The target is a BON domain-containing protein from an Acidobacteriota bacterium, possibly just one domain of it. Its sequence: MKNFRLYPLAYLITFRCYAASPVSGEQMPSIHKRDSVKLDKLQRVVVEAAIRVTCGKFGWNLHAVNVQTVRISAVVIGACKAGTIVDALKTSAERRLRQTDCWTSQYSPWSERDSKRNLWTPAGVRGAIDQLTK

The starting binder is a nanobody, numbered sequentially rather than by an antibody scheme: QVQLQESGGGLVQAGGSLRLSCAASGTIDRIYYMGWYRQAPGKEREFVAAITEEGDTSYADSVKGRFTISRDNAKNTVYLQMNSLKPEDTAVYYCAVVVYLRGGNDAYEYWGQGTQVTVSS

The site is mostly helical, spanning target residues from Lys41 to Gly56 and from Arg96 to Thr100, with neighbouring loop and strand residues. All structures and outcomes here are computed, and real binding may differ. Each candidate is compared with its parent, the best design so far.

Does S58Y favour or disfavour binding? It is predicted to disfavour it. Binder Ser58, in CDR2, hydrogen-bonds to the backbone of target Thr100, while the tyrosine candidate cannot be placed reliably. The ring may be too bulky for a spot that suits a short polar side chain.

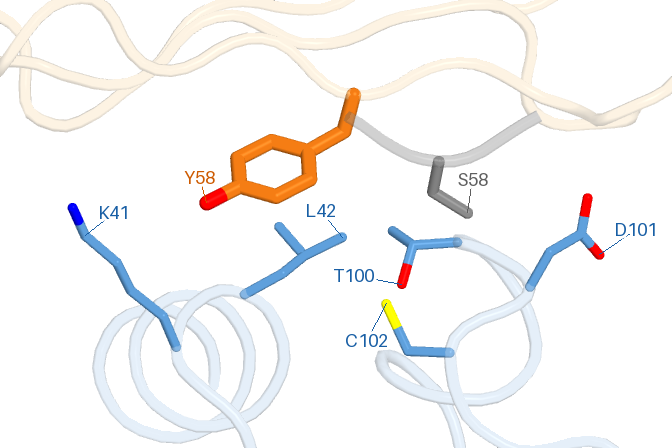
S58Y near target Thr100 and Asp101, with the old side chain gray, the new one orange and target residues blue. In every panel, a dashed line is a polar contact in that particular model; only those that persist from model to model count as bonds in the text.

If Y32Q and A107L were made together, would binding suffer? Yes, in the prediction it would. Binder Tyr32, in CDR1, lies against target Val45, Glu48, Ala49 and Arg52, hydrogen-bonding to the charged pair, and binder Ala107, in CDR3, also rests on Arg52. The candidate's placement is uncertain. Losing the ring or crowding Arg52 could be responsible, but the effects cannot be separated.

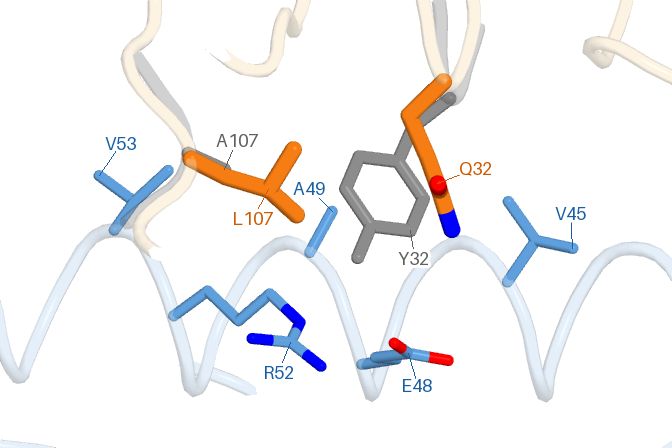
Y32Q and A107L beside target Val45, Glu48, Ala49, Arg52 and Val53.

Is it true that T52D would leave binding unaffected? No, predicted binding drops. Binder Thr52, in CDR2, touches target Leu42 and Val45, and no dependable pose emerges with aspartate. These hydrophobic neighbours probably make a poor setting for a charge.

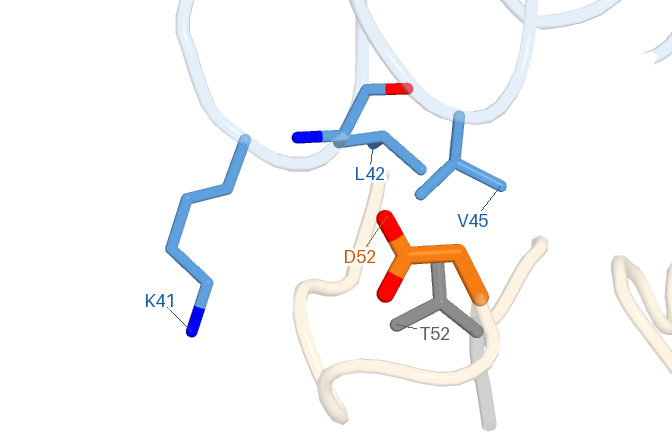
T52D, overlaid on the parent's pose, near target Lys41, Leu42 and Val45.

Would the A107V candidate outcompete the parent? No, it is expected to lose. The binder's alanine sits against target Arg52, and with valine the model finds no convincing arrangement. A branched side chain may need more room than is available.

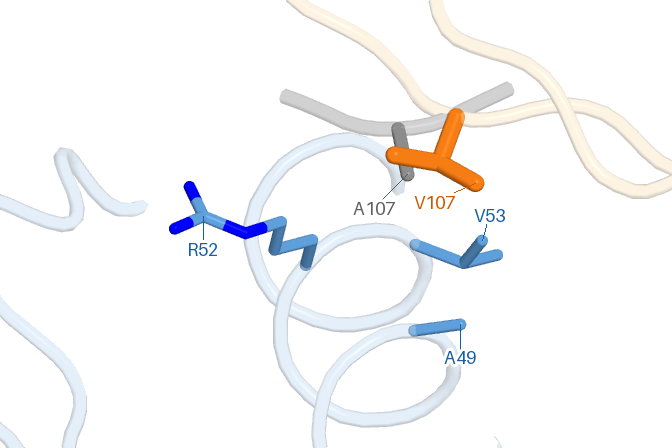
A107V beside target Ala49, Arg52 and Val53.

Briefly, what does E54G do to binding? The prediction is that it improves it. Binder Glu54, in CDR2, forms a salt bridge with target Lys41, whereas glycine makes no lasting contact. Elsewhere, binder Tyr33 gains contact with target Ala49, and binder Asp56 with target Leu42. The salt bridge may be worth little, as exposed ones often are, and glycine may let the loop settle more closely. This candidate becomes the parent.

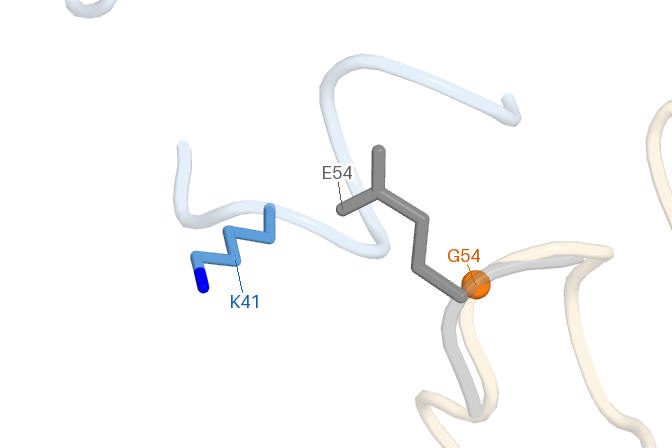
E54G near target Lys41.

Is D106Y favourable or unfavourable for binding? It is predicted to be strongly favourable. Binder Asp106, in CDR3, touches only target Gly56. Tyrosine covers target Cys55, Gly56 and Trp60, and hydrogen-bonds to Asn61 and the Trp60 backbone. Binder Tyr33 also gains packing against target Arg96, and binder Asn105 bonds to the backbone of target Leu62. This largely nonpolar patch seems to prefer an uncharged side chain that can cover it. The replacement is carried forward.

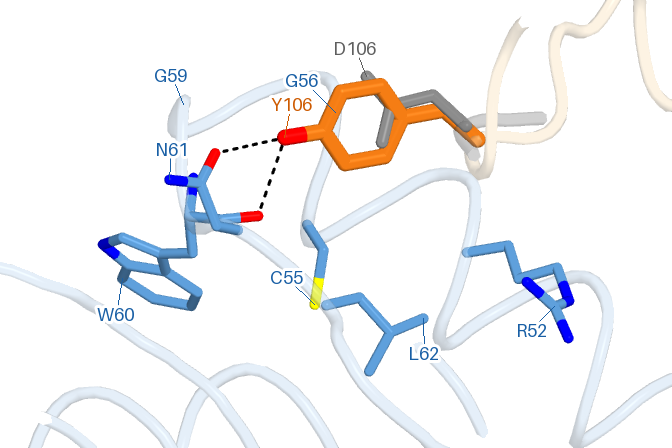
D106Y among target Cys55, Gly56, Trp60, Asn61 and Leu62.

Would binding suffer with D56T? Yes, the model expects so. Binder Asp56, in CDR2, lies against target Lys41 and Leu42, which threonine only grazes. Framework Phe47 of the binder also loses contact with target Gln99. Aspartate's charge may suit the nearby lysine, although no salt bridge is seen.

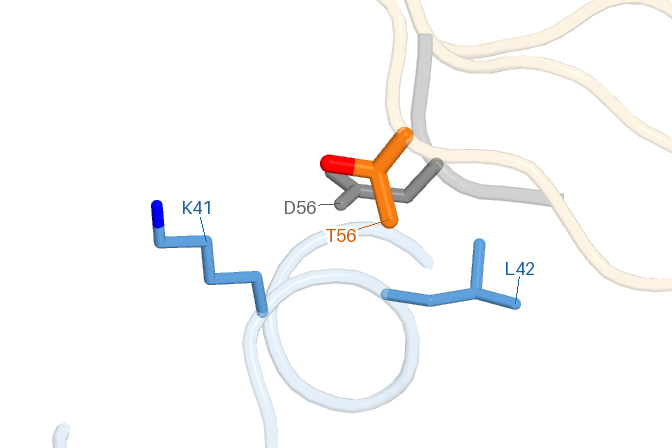
D56T beside target Lys41 and Leu42.

Would Y33L leave binding unchanged? No, predicted binding falls sharply. Binder Tyr33, in CDR1, nestles against target Val46, Arg96 and Thr100 and hydrogen-bonds to Arg96. The leucine candidate has no trustworthy pose. Leucine is hydrophobic but lacks the flat ring and hydroxyl, which suggests that hydrophobicity alone is insufficient here.

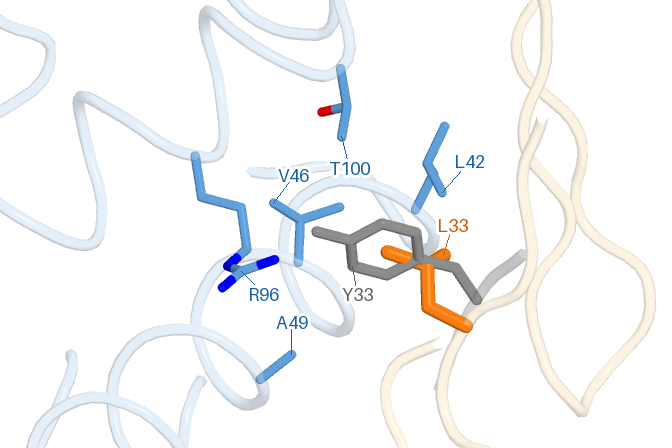
Y33L facing target Val46, Ala49, Arg96 and Thr100.

Would a candidate with Y100L and Y106V beat the parent? Yes, it is predicted to. Both replacements are in CDR3. Binder Tyr100 rests on target Arg52, which leucine merely brushes. Binder Val106 keeps target Cys55 and Gly56 but gives up the tyrosine's contacts with Trp60 and Asn61. Meanwhile, binder Ala107 gains a backbone-to-backbone hydrogen bond with target Arg52. Smaller side chains may let the loop sit closer, though neither replacement can be credited alone. Both pass into the new parent.

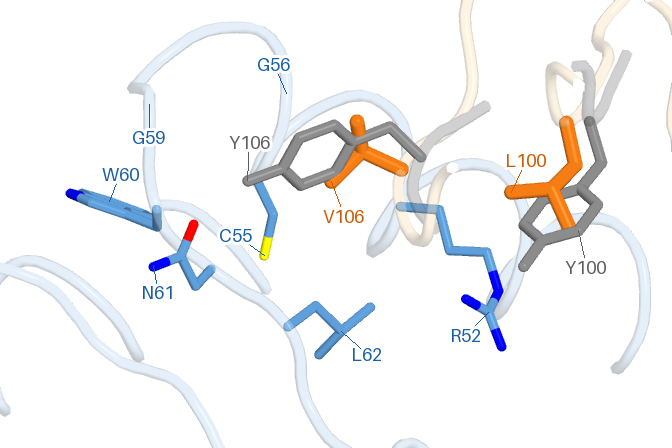
Y100L and Y106V near target Arg52, Cys55, Gly56 and Trp60.

In short, how do S58D and V106I together affect binding? They severely impair it in the prediction. Binder Ser58 bonds to the backbone of target Thr100, and binder Val106 touches target Cys55 and Gly56, but the candidate cannot be positioned with any assurance. Aspartate normally cannot donate a hydrogen bond and would lie near target Asp101, making it a plausible cause, but isoleucine's share is unknown.

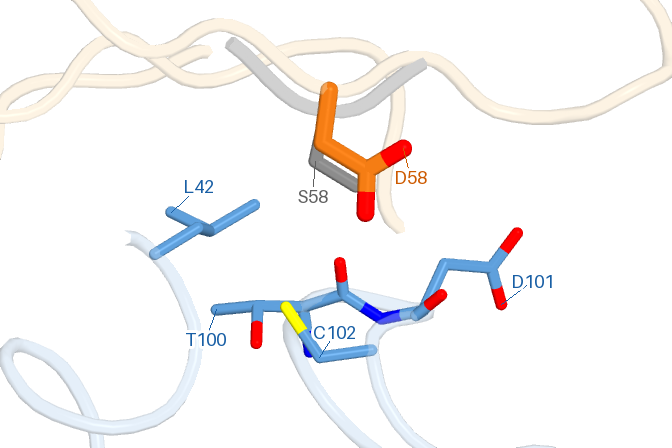
S58D, overlaid on the parent's pose, near target Thr100, Asp101 and Cys102.

Does A107V favour or disfavour binding in the current parent? It is expected to disfavour it heavily. Valine still touches target Arg52 and also reaches Val53, but the alanine's backbone bond to Arg52 disappears. So do binder Asn105's backbone bond to Arg52, binder Tyr32's bond to target Glu48, and binder Tyr33's packing on target Arg96. The extra bulk apparently wedges the loop away from the helix, costing more than the added contact brings.

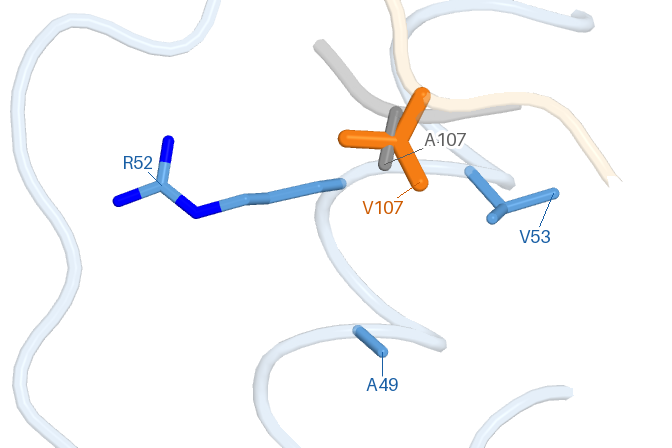
A107V in the current parent, beside target Ala49, Arg52 and Val53.

If Y33P were made, would binding suffer? Yes, greatly, according to the model. Binder Tyr33 here contacts target Val46, Ala49, Arg96 and Thr100, and with proline the docking is unresolved. Proline can neither span that surface nor hydrogen-bond to Arg96, and it may also distort CDR1.

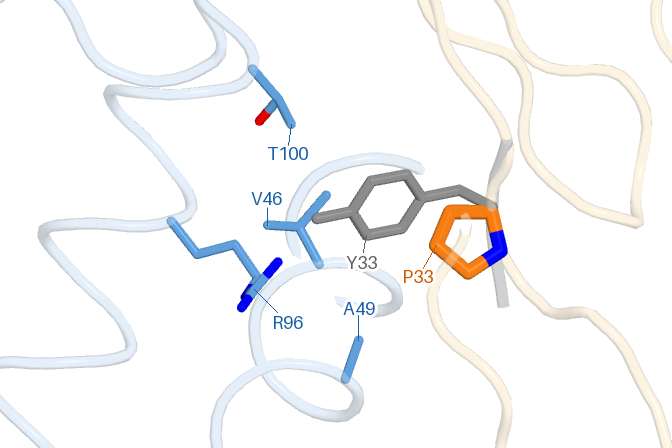
Y33P, overlaid on the parent's pose, facing target Val46, Ala49, Arg96 and Thr100.

Is binding indifferent to E109L? No, a steep drop is predicted. Binder Glu109, in CDR3, forms a salt bridge with target Arg96, and the leucine candidate finds no reliable placement. Unlike the dispensable bridge to target Lys41, this one seems important, perhaps because it holds the arginine that binder Tyr33 also engages.

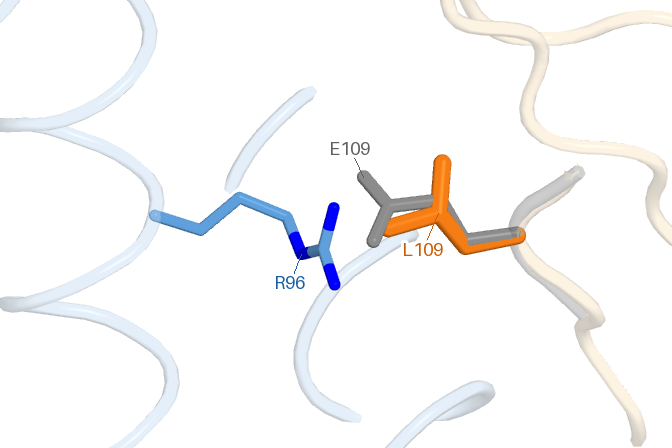
E109L, overlaid on the parent's pose, near target Arg96.

Would Y33V with Y108L outcompete the parent? No, the pair is predicted to lose by a wide margin. Valine removes binder Tyr33's ring and its bond to target Arg96, while binder Tyr108, in CDR3, only skims target Val53 in the parent. The candidate's pose is doubtful. Earlier results at position 33 suggest valine could account for this, but it is not tested alone.

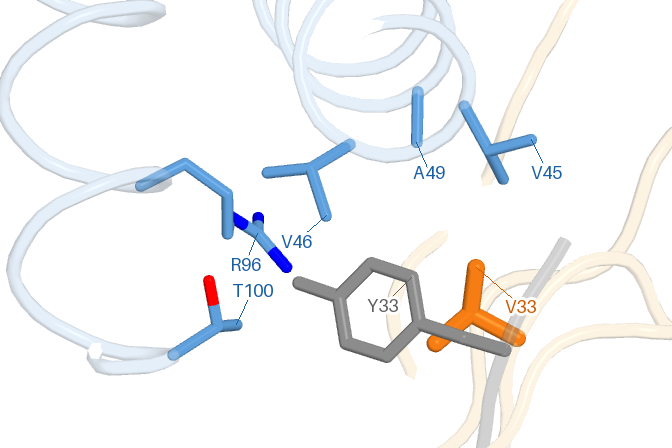
Y33V facing target Val45, Val46, Ala49, Arg96 and Thr100.

What, briefly, does Y33K mean for binding? It impairs predicted binding considerably, and no credible pose results. Lysine trades the binder tyrosine's broad packing and hydrogen bond for a flexible chain with a positive charge near target Arg96. Repulsion may add to the cost of losing the ring.

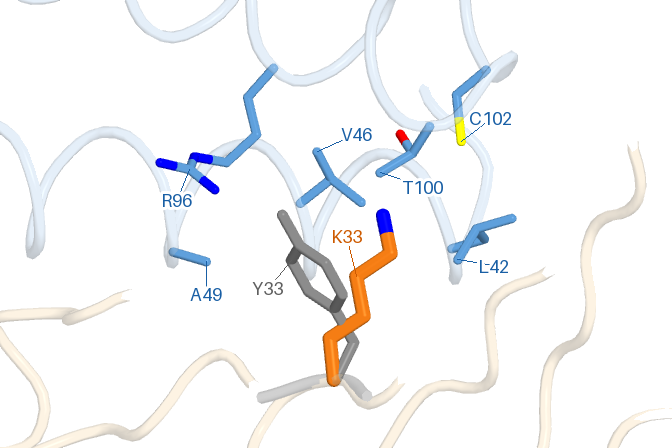
Y33K, overlaid on the parent's pose, near target Val46, Ala49, Arg96 and Thr100.

Does Y108R help or hinder binding? It is predicted to hinder it greatly, leaving the binder's position uncertain. The slight contact between binder Tyr108 and target Val53 does not explain so large a loss. The tyrosine might instead support the shape of CDR3.

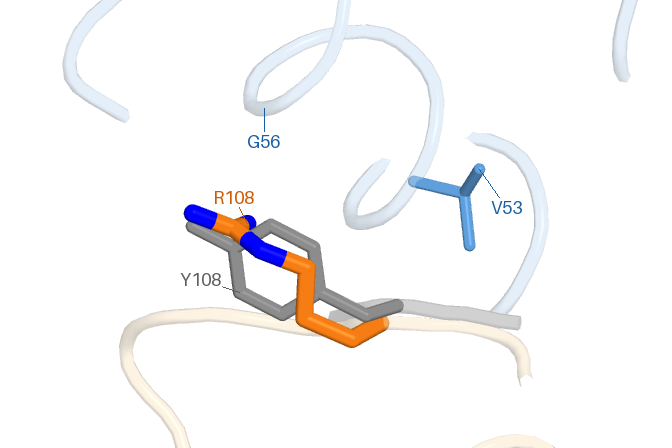
Y108R, overlaid on the parent's pose, near target Val53 and Gly56.

The best design overall carries E54G, Y100L and D106V, the last reached by way of tyrosine. It is predicted to bind far better than the start, with a confidently modelled interface. Its sequence: QVQLQESGGGLVQAGGSLRLSCAASGTIDRIYYMGWYRQAPGKEREFVAAITEGGDTSYADSVKGRFTISRDNAKNTVYLQMNSLKPEDTAVYYCAVVVLLRGGNVAYEYWGQGTQVTVSS

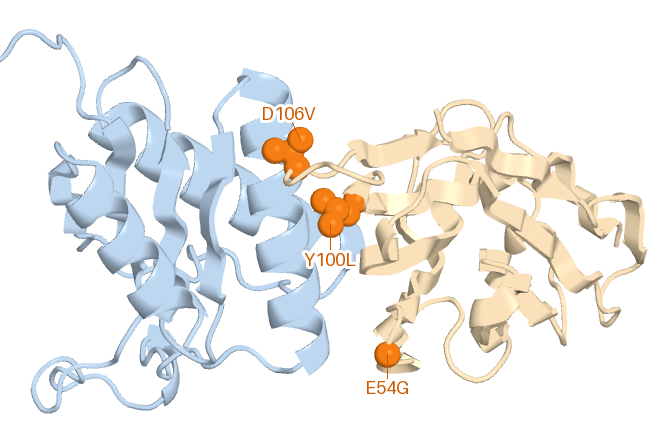
The final complex, with the target pale blue, the binder pale orange and side chains that differ from the start as orange spheres.

What does this target want from a binder? The predictions favour an interface built around target Arg52 and Arg96. Arg96 is best served by a tyrosine at binder position 33, which also covers target Val46, Ala49 and Thr100, and by glutamate at 109. Arg52 meets binder Tyr32, never replaced alone, and the backbones of binder Asn105 and Ala107, with position 107 best kept small. An uncharged valine or tyrosine at binder position 106 suits target Cys55 and Gly56.

In the binder's CDR2, the predictions favour threonine at 52 against target Val45, glycine at 54, aspartate at 56 beside target Lys41, and serine at 58 for the target Thr100 backbone. Binder framework residues Tyr37 and Phe47, both unchanged throughout, complete the contact around target Gln99. The predictions argue against replacing binder Tyr33 or Glu109, adding bulk at 58 or 107, placing an acid at 52, or putting arginine at 108, however little that position seems to touch.